# A nanobody against bacterial glutaredoxin

Target, bacterial glutaredoxin: MTPKIEVYTTKTCPYCVRAKALLKSRSIAFQEITIDPNDDLQWDALERRSGMQTVPQIFVDGKILGGYTDLADLDARDRLESLKAG

Starting nanobody, numbered sequentially along the chain: AVQLQASGGGFVQPGGSLRLSCAASGFTVSNANMNWFRQAPGKEREFVSEIRRRDGSTYYADSVKGRFTISRDNSKNTVYLQMNSLRAEDTATYYCAKVYMVAEGLEPEYYWGQGTQVTVSS

Predicted complex (target, then binder):
């Protein structure tokens, strides 16, 4: 079963770029959702789902994994293999 | 367009009180994290207080805790700063701000209003 990976980003977010690059380097498919920085309701809804106030926010099958530093920590521990397409 | 208009500043003696207002347009204040900052002559702009979107949780700089109270009136789309027990070191231009973008590893970005002068002097 290939998990559904969603990455919430903004256009001017360096750690968003790094998160996407890391996922690509591990052959992990993902859907990018770009947040309008001026859409307060979209930001509020995202925070309610995740408990996080920053981008990137990475979801696995609808459940929050974390931001870039969380992803990088898991990668350093070789914990991303289960996210690869089969 | 986001617009923020701070008002209510003035001259006050030490120990006195003032209430600042921040009328907002272009967005709904209850859907945003709203801040007060201040800047004294020759100093960097510094955080004073925040009221969080939705639940209205409040946060204060240590220098103002117990003396200042941030609040909002959603029916008027307005944020307030009640300043009590004012001291000479509270003299500054006070700014209302809306948090605009937060990215991991970066400082928050803000929309800034025009400032209002508060002068505490005997």
């Amino acid at each position: 079963m290939t998990p559904k990976i969603e990455v919430y980003t903004t256009k001017t977010c360096p750690y968003c770029v790094r998160a996407k690059a890391l996922l690509k380097s591990r052959s992990i498919a993902f859907q990018e959702i770009t947040i309008d920085p001026n859409d307060d309701l979209q930001w509020d809804a995202l925070e309610r789902r995740s408990g996080m106030q920053t981008v990137p926010q990475i979801f696995v099958d609808g459940k929050i994994l974390g931001g870039y530093t969380d992803l990088a920590d898991l990668d350093a521990r070789d914990r991303l293999e289960s996210l690869k397409a089969g | 367009a986001v617009q923020l208009q701070a008002s209510g500043g003035g001259f006050v003696q030490p120990g006195g009180s003032l209430r600042l207002s921040c009328a907002a347009s272009g967005f709904t204040v209850s859907n945003a994290n709203m801040n007060w900052f201040r800047q004294a002559p020759g100093k960097e702009r510094e955080f004073v207080s925040e009221i969080r979107r939705r639940d209205g949780s409040t946060y204060y700089a240590d220098s103002v805790k117990g003396r200042f109270t941030i609040s909002r009136d959603n029916s008027k789309n307005t944020v307030y700063l009640q300043m009590n027990s004012l001291r000479a070191e509270d003299t500054a231009t006070y700014y209302c701000a809306k948090v605009y973008m937060v990215a991991e590893g970066l400082e928050p970005e803000y929309y800034w209003g025009q400032g209002t002068q508060v002068t505490v002097s005997s």

All structures and effects on binding described here are computed predictions, not laboratory measurements.

## CDR3 and the target's loops

The first mutant carries Y100->L in the binder's CDR3, replacing a tyrosine that rests against target P37 and N38. By the score it is inferior to the starting design, which remains the template, the best design so far and the basis for the next mutant. The leucine variant cannot be placed reliably on the target. A flat ring probably suits this proline-containing loop better than a branched side chain does.

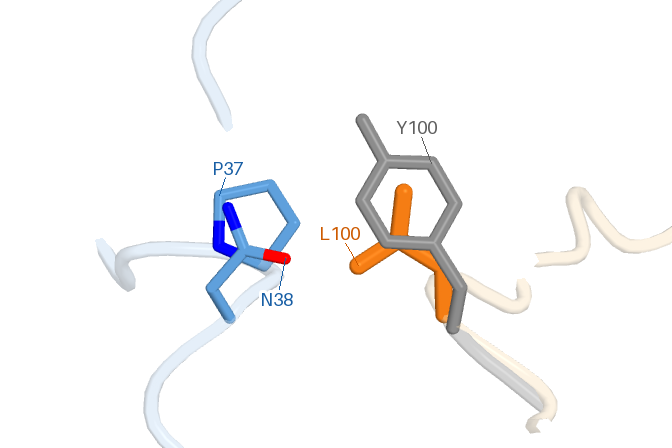
Y100->L beside target P37 and N38, with the old side chain in gray, the new one in orange and target residues in blue. These views use one predicted model apiece and draw its polar contacts as dashes; only those that persist from model to model count as bonds in the text.

In V102->P/A103->S, the original valine lies against target T54 and shares a backbone hydrogen bond with target V55, while the alanine grazes both and target C13. This mutant is inferior and has no dependable docked position. Proline lacks an amide hydrogen and restricts the backbone, so it may disturb the pairing, although the serine could also contribute.

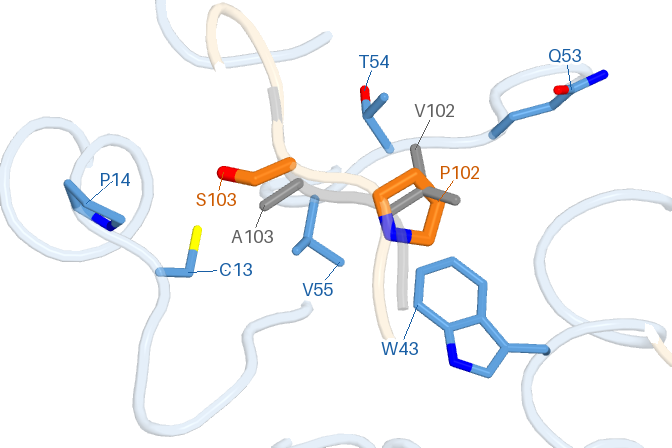
V102->P/A103->S near target C13, T54 and V55.

## CDR1, CDR2 and the acidic helix

A32->H/R54->K alters a CDR1 alanine that brushes target D40 and a CDR2 arginine that forms a salt bridge with target D44, close to the like charge of target R48. The result is inferior by the score, and its placement is uncertain. Histidine may crowd the helix, or lysine may pair less well with the aspartate.

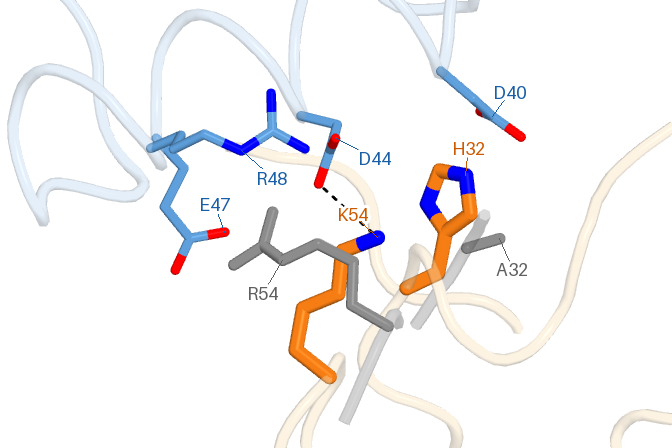
A32->H/R54->K facing target D40, D44, E47 and R48.

N33->Y replaces a CDR1 asparagine that has no consistent contact with the target. The mutant is superior and becomes the template. The tyrosine lies against target E47 and Q53 and hydrogen bonds to both, while binder R52 gives up its bonds to that pair and binder M101 leaves target P37. The larger side chain apparently fills a gap that asparagine cannot span.

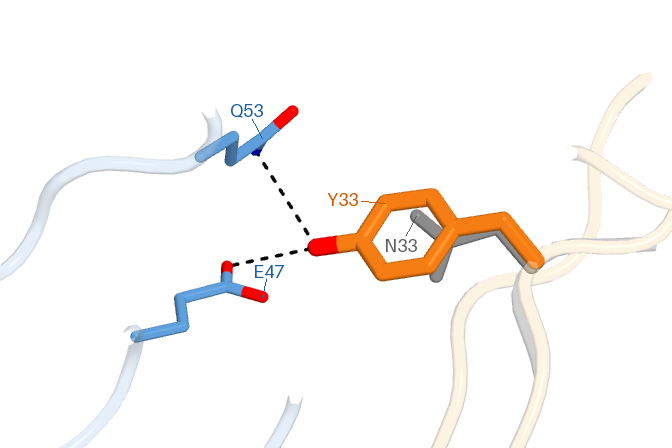
N33->Y beside target E47 and Q53.

## CDR1, CDR3 and the surface around target P37 and W43

Y100->L/M101->L changes neighbors in CDR3: the tyrosine touches target P37, and the methionine now sits against target T10 and W43. The score marks this pair as far inferior, so it is dropped. No trustworthy complex emerges. Because Y100->L is already unfavorable alone, loss of the ring is the likelier cause.

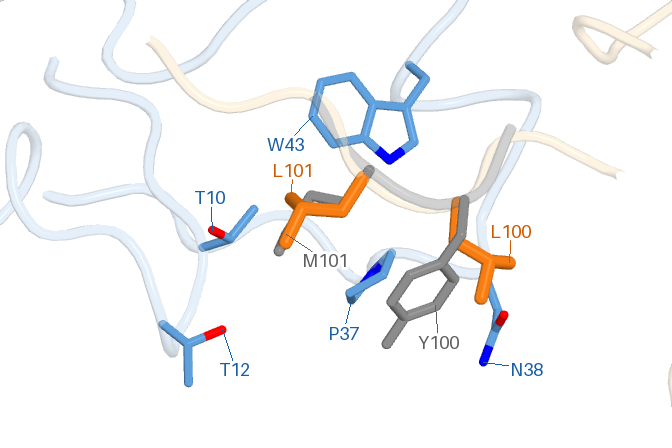
Y100->L/M101->L near target T10, P37, N38 and W43.

Y33->H/Y100->G exchanges two tyrosines, the first bonded to target E47 and Q53 and the second resting on target P37. The mutant is far inferior to the template and finds no clear position. Histidine has less reach, and glycine offers no side chain while loosening the loop, so either mutation could be responsible.

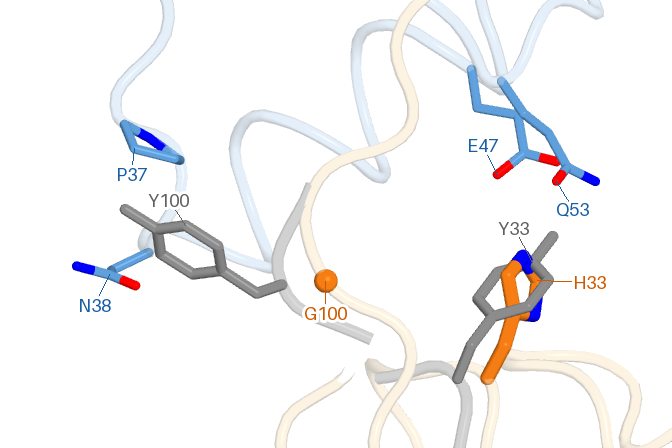
Y33->H/Y100->G with target P37, N38, E47 and Q53.

F27->N/Y100->T replaces a CDR1 phenylalanine that only skims target D40, along with the tyrosine on target P37. It too is far inferior, with no reliable placement. Threonine probably covers the proline poorly, but the loss of the phenylalanine may matter as well.

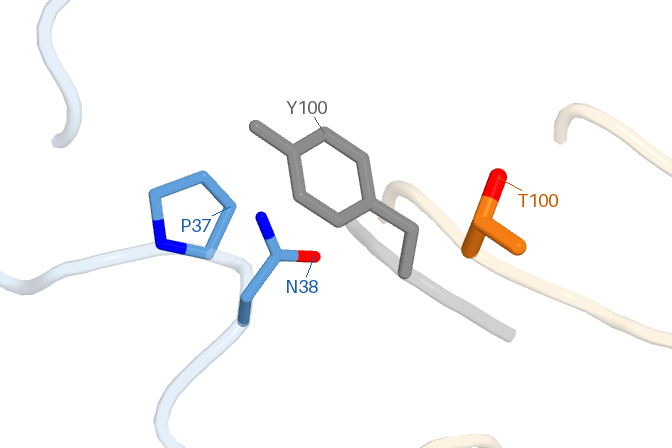
Y100->T beside target P37 and N38.

In N31->Y/M101->L, the CDR1 asparagine makes glancing contact with target D40 and L41, and the methionine meets target T10 and W43. This combination is superior by the score, and both mutations enter the template. The new tyrosine lies along target L41 and D44, the leucine keeps the methionine's partners, and binder Y100 regains target N38. Added coverage of the helix is a plausible reason, though neither mutation is tested alone.

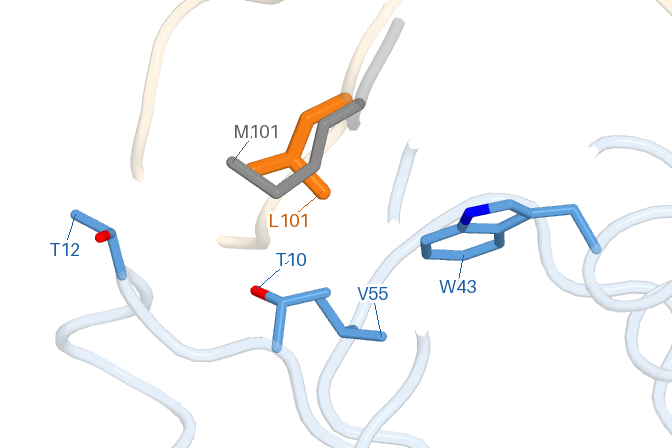
M101->L among target T10, T12, W43 and V55.

## Target Q53 and the neighboring helix

Y33->F/V102->R removes the hydroxyl that bonds to target E47 and replaces the valine on target T54. The mutant is superior and is carried forward. Phenylalanine retains contact only with target Q53. Arginine keeps the contact with target T54 and the backbone bond to target V55, and extends to target Q53, lying against it and forming a hydrogen bond. Binder R53 also gains a salt bridge to target D44, while binder R54 parts from target R48. The longer reach at position 102 may outweigh the lost contacts.

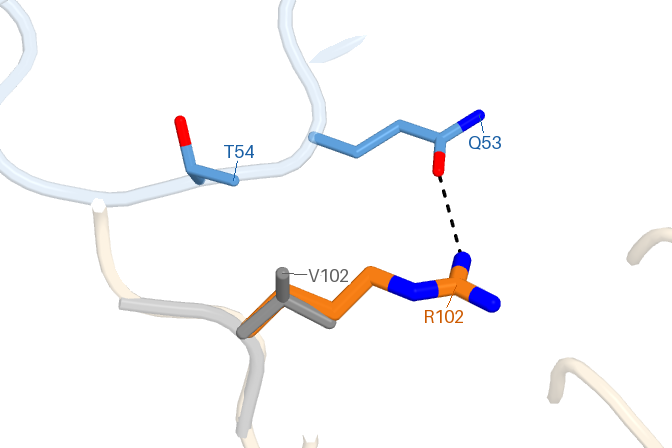
V102->R beside target Q53 and T54.

R53->I replaces a CDR2 arginine that leans on target W43 and forms salt bridges with target D44 and E47. By the score, the mutant is far inferior. Isoleucine makes no lasting contact, and new contacts from binder Y31 and R54 do not compensate. This acidic face appears to need a long, positively charged side chain.

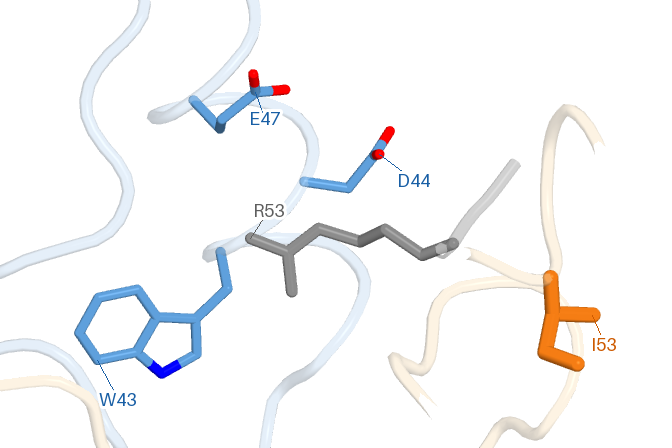
R53->I facing target W43, D44 and E47.

Y100->T/R102->I changes the tyrosine on target P37 and the arginine that spans target Q53 and T54. The outcome is far inferior, and the complex is too uncertain to interpret in detail. Both replacements are short and branch near the backbone, so they plausibly cover less of their respective target loops.

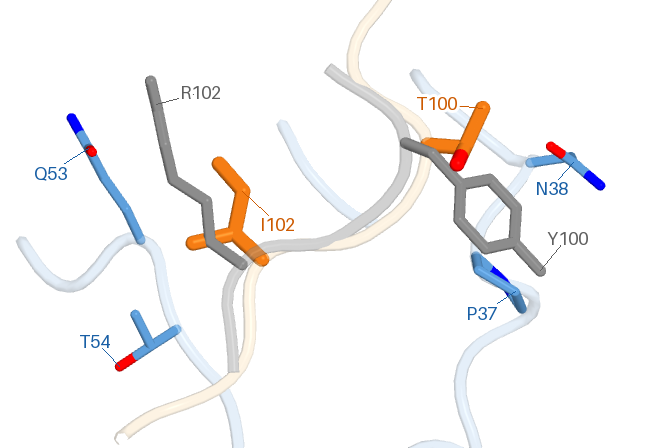
Y100->T/R102->I with target P37, N38, Q53 and T54.

R102->V alone returns the arginine on target Q53 and T54 to the starting residue. This mutant is far inferior to the template. Valine still touches target T54, but the contact with target Q53 and the backbone bond to target V55 disappear, as does the bridge from binder R53 to target D44. The comparison isolates position 102 and suggests that arginine accounts for the gain from Y33->F/V102->R.

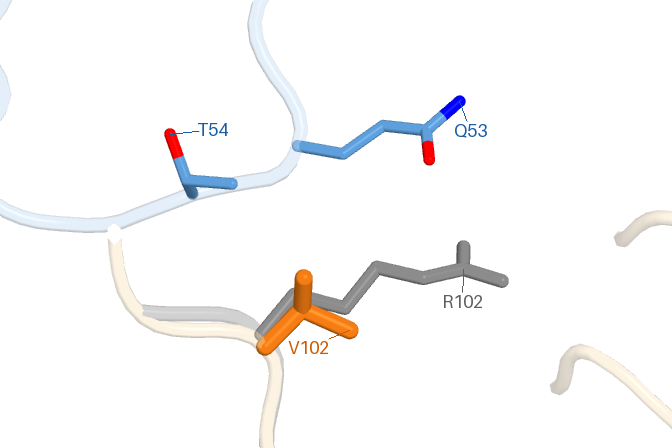
R102->V beside target Q53 and T54.

R102->I/Y111->Q replaces the same arginine together with a CDR3 tyrosine that hydrogen bonds to target N38. Again the score is far inferior, and the template stands. Glutamine preserves that bond, and isoleucine keeps target T54 and the backbone pairing but misses target Q53. Insufficient reach would explain both isoleucine and valine, although a cost at position 111 cannot be excluded.

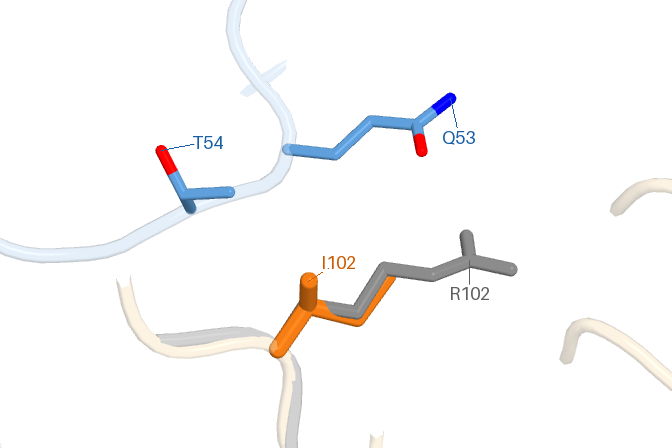
R102->I beside target Q53 and T54.

## From target D40 to the loops at C13 and T54

K98->E reverses the charge of a CDR3 lysine that forms a salt bridge with target D40. The mutant proves far inferior and cannot be docked with confidence. The likely reason is that an attractive pair becomes two mutually repelling carboxylates.

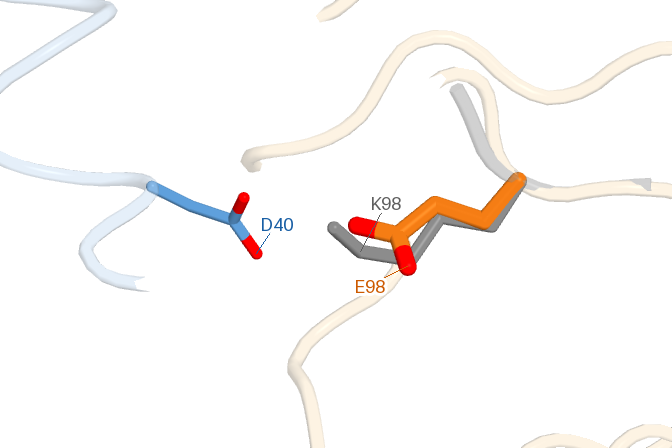
K98->E near target D40, with the mutant laid onto the template's pose.

F33->Y/A103->M restores a hydroxyl to the ring beside target Q53 and enlarges the alanine that grazes target C13, T54 and V55. Superior by the score, this mutant becomes the template. Tyrosine again touches and hydrogen bonds to target E47, and methionine settles against target C13, although binder R53 loses its bridge to target D44. The polar bond, the new nonpolar contact or both may supply the gain.

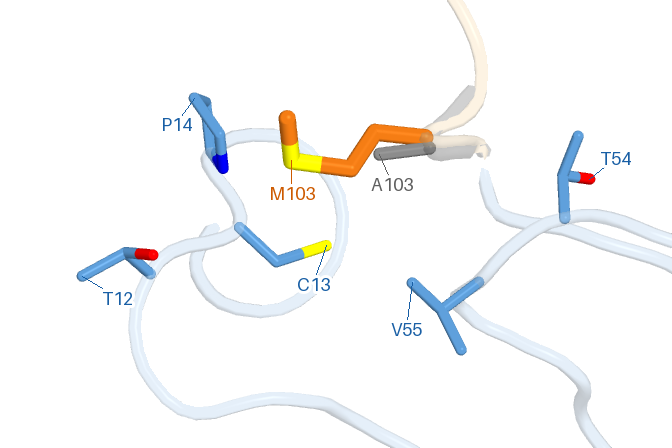
A103->M among target C13, P14, T54 and V55.

R102->M substitutes a long, neutral side chain for the arginine that contacts target T54 and hydrogen bonds to target Q53. The two designs are comparable by the score, so the template keeps arginine. Methionine loses the side-chain hydrogen bond but still lies along both residues and retains the backbone pairing. Length therefore seems to matter more here than charge.

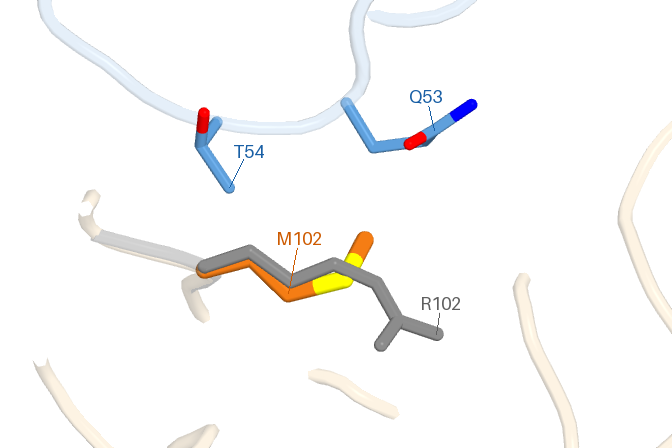
R102->M beside target Q53 and T54.

F27->D replaces the CDR1 phenylalanine that lightly touches target D40. The mutant is far inferior and is not retained. Aspartate brings a negative charge close to target D40, which also gains contacts with binder Y31 and R53. Repulsion is one likely cost, and the missing ring may also have supported the shape of CDR1.

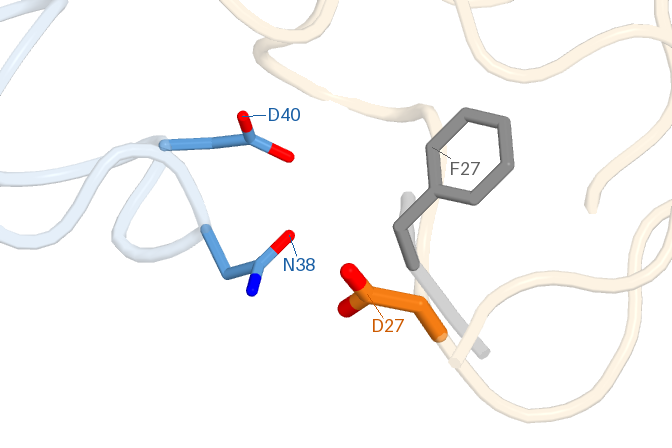
F27->D near target N38 and D40.

## The interface as a whole

The best design is the template that results from F33->Y/A103->M. It differs from the start by N31->Y/N33->Y/M101->L/V102->R/A103->M, is far superior to it by the score, and has a confidently predicted interface.

Final nanobody: AVQLQASGGGFVQPGGSLRLSCAASGFTVSYAYMNWFRQAPGKEREFVSEIRRRDGSTYYADSVKGRFTISRDNSKNTVYLQMNSLRAEDTATYYCAKVYLRMEGLEPEYYWGQGTQVTVSS

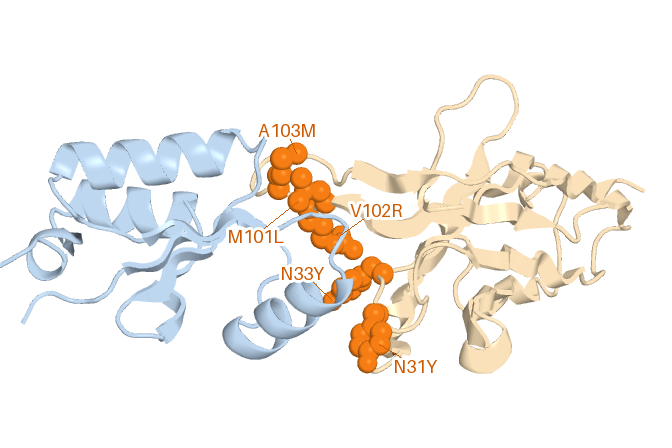
The final complex, with the target in pale blue, the binder in pale orange and side chains that differ from the start as orange spheres.

Along the target's acidic helix, the predictions favor positive side chains: binder K98 opposite target D40, binder R54 opposite target D44, and binder R52 and R53 opposite target E47. Tyrosines at binder positions 31 and 33 add coverage of the same helix.

In CDR3, they favor an aromatic ring at position 100 against target P37, a nonpolar side chain at 101 against target T10 and W43, and a long one, arginine or methionine, at 102 to reach target Q53. Methionine at 103 fits against target C13. Binder E104, never varied, contacts target Y15 and G67 and hydrogen bonds to target V55, Y68 and T69, while binder L106 and Y111 meet target P14 and N38, respectively.

The predictions disfavor acidic residues near target D40, removal of binder R53, smaller replacements for binder Y100, and short, branched side chains or probably proline at binder position 102.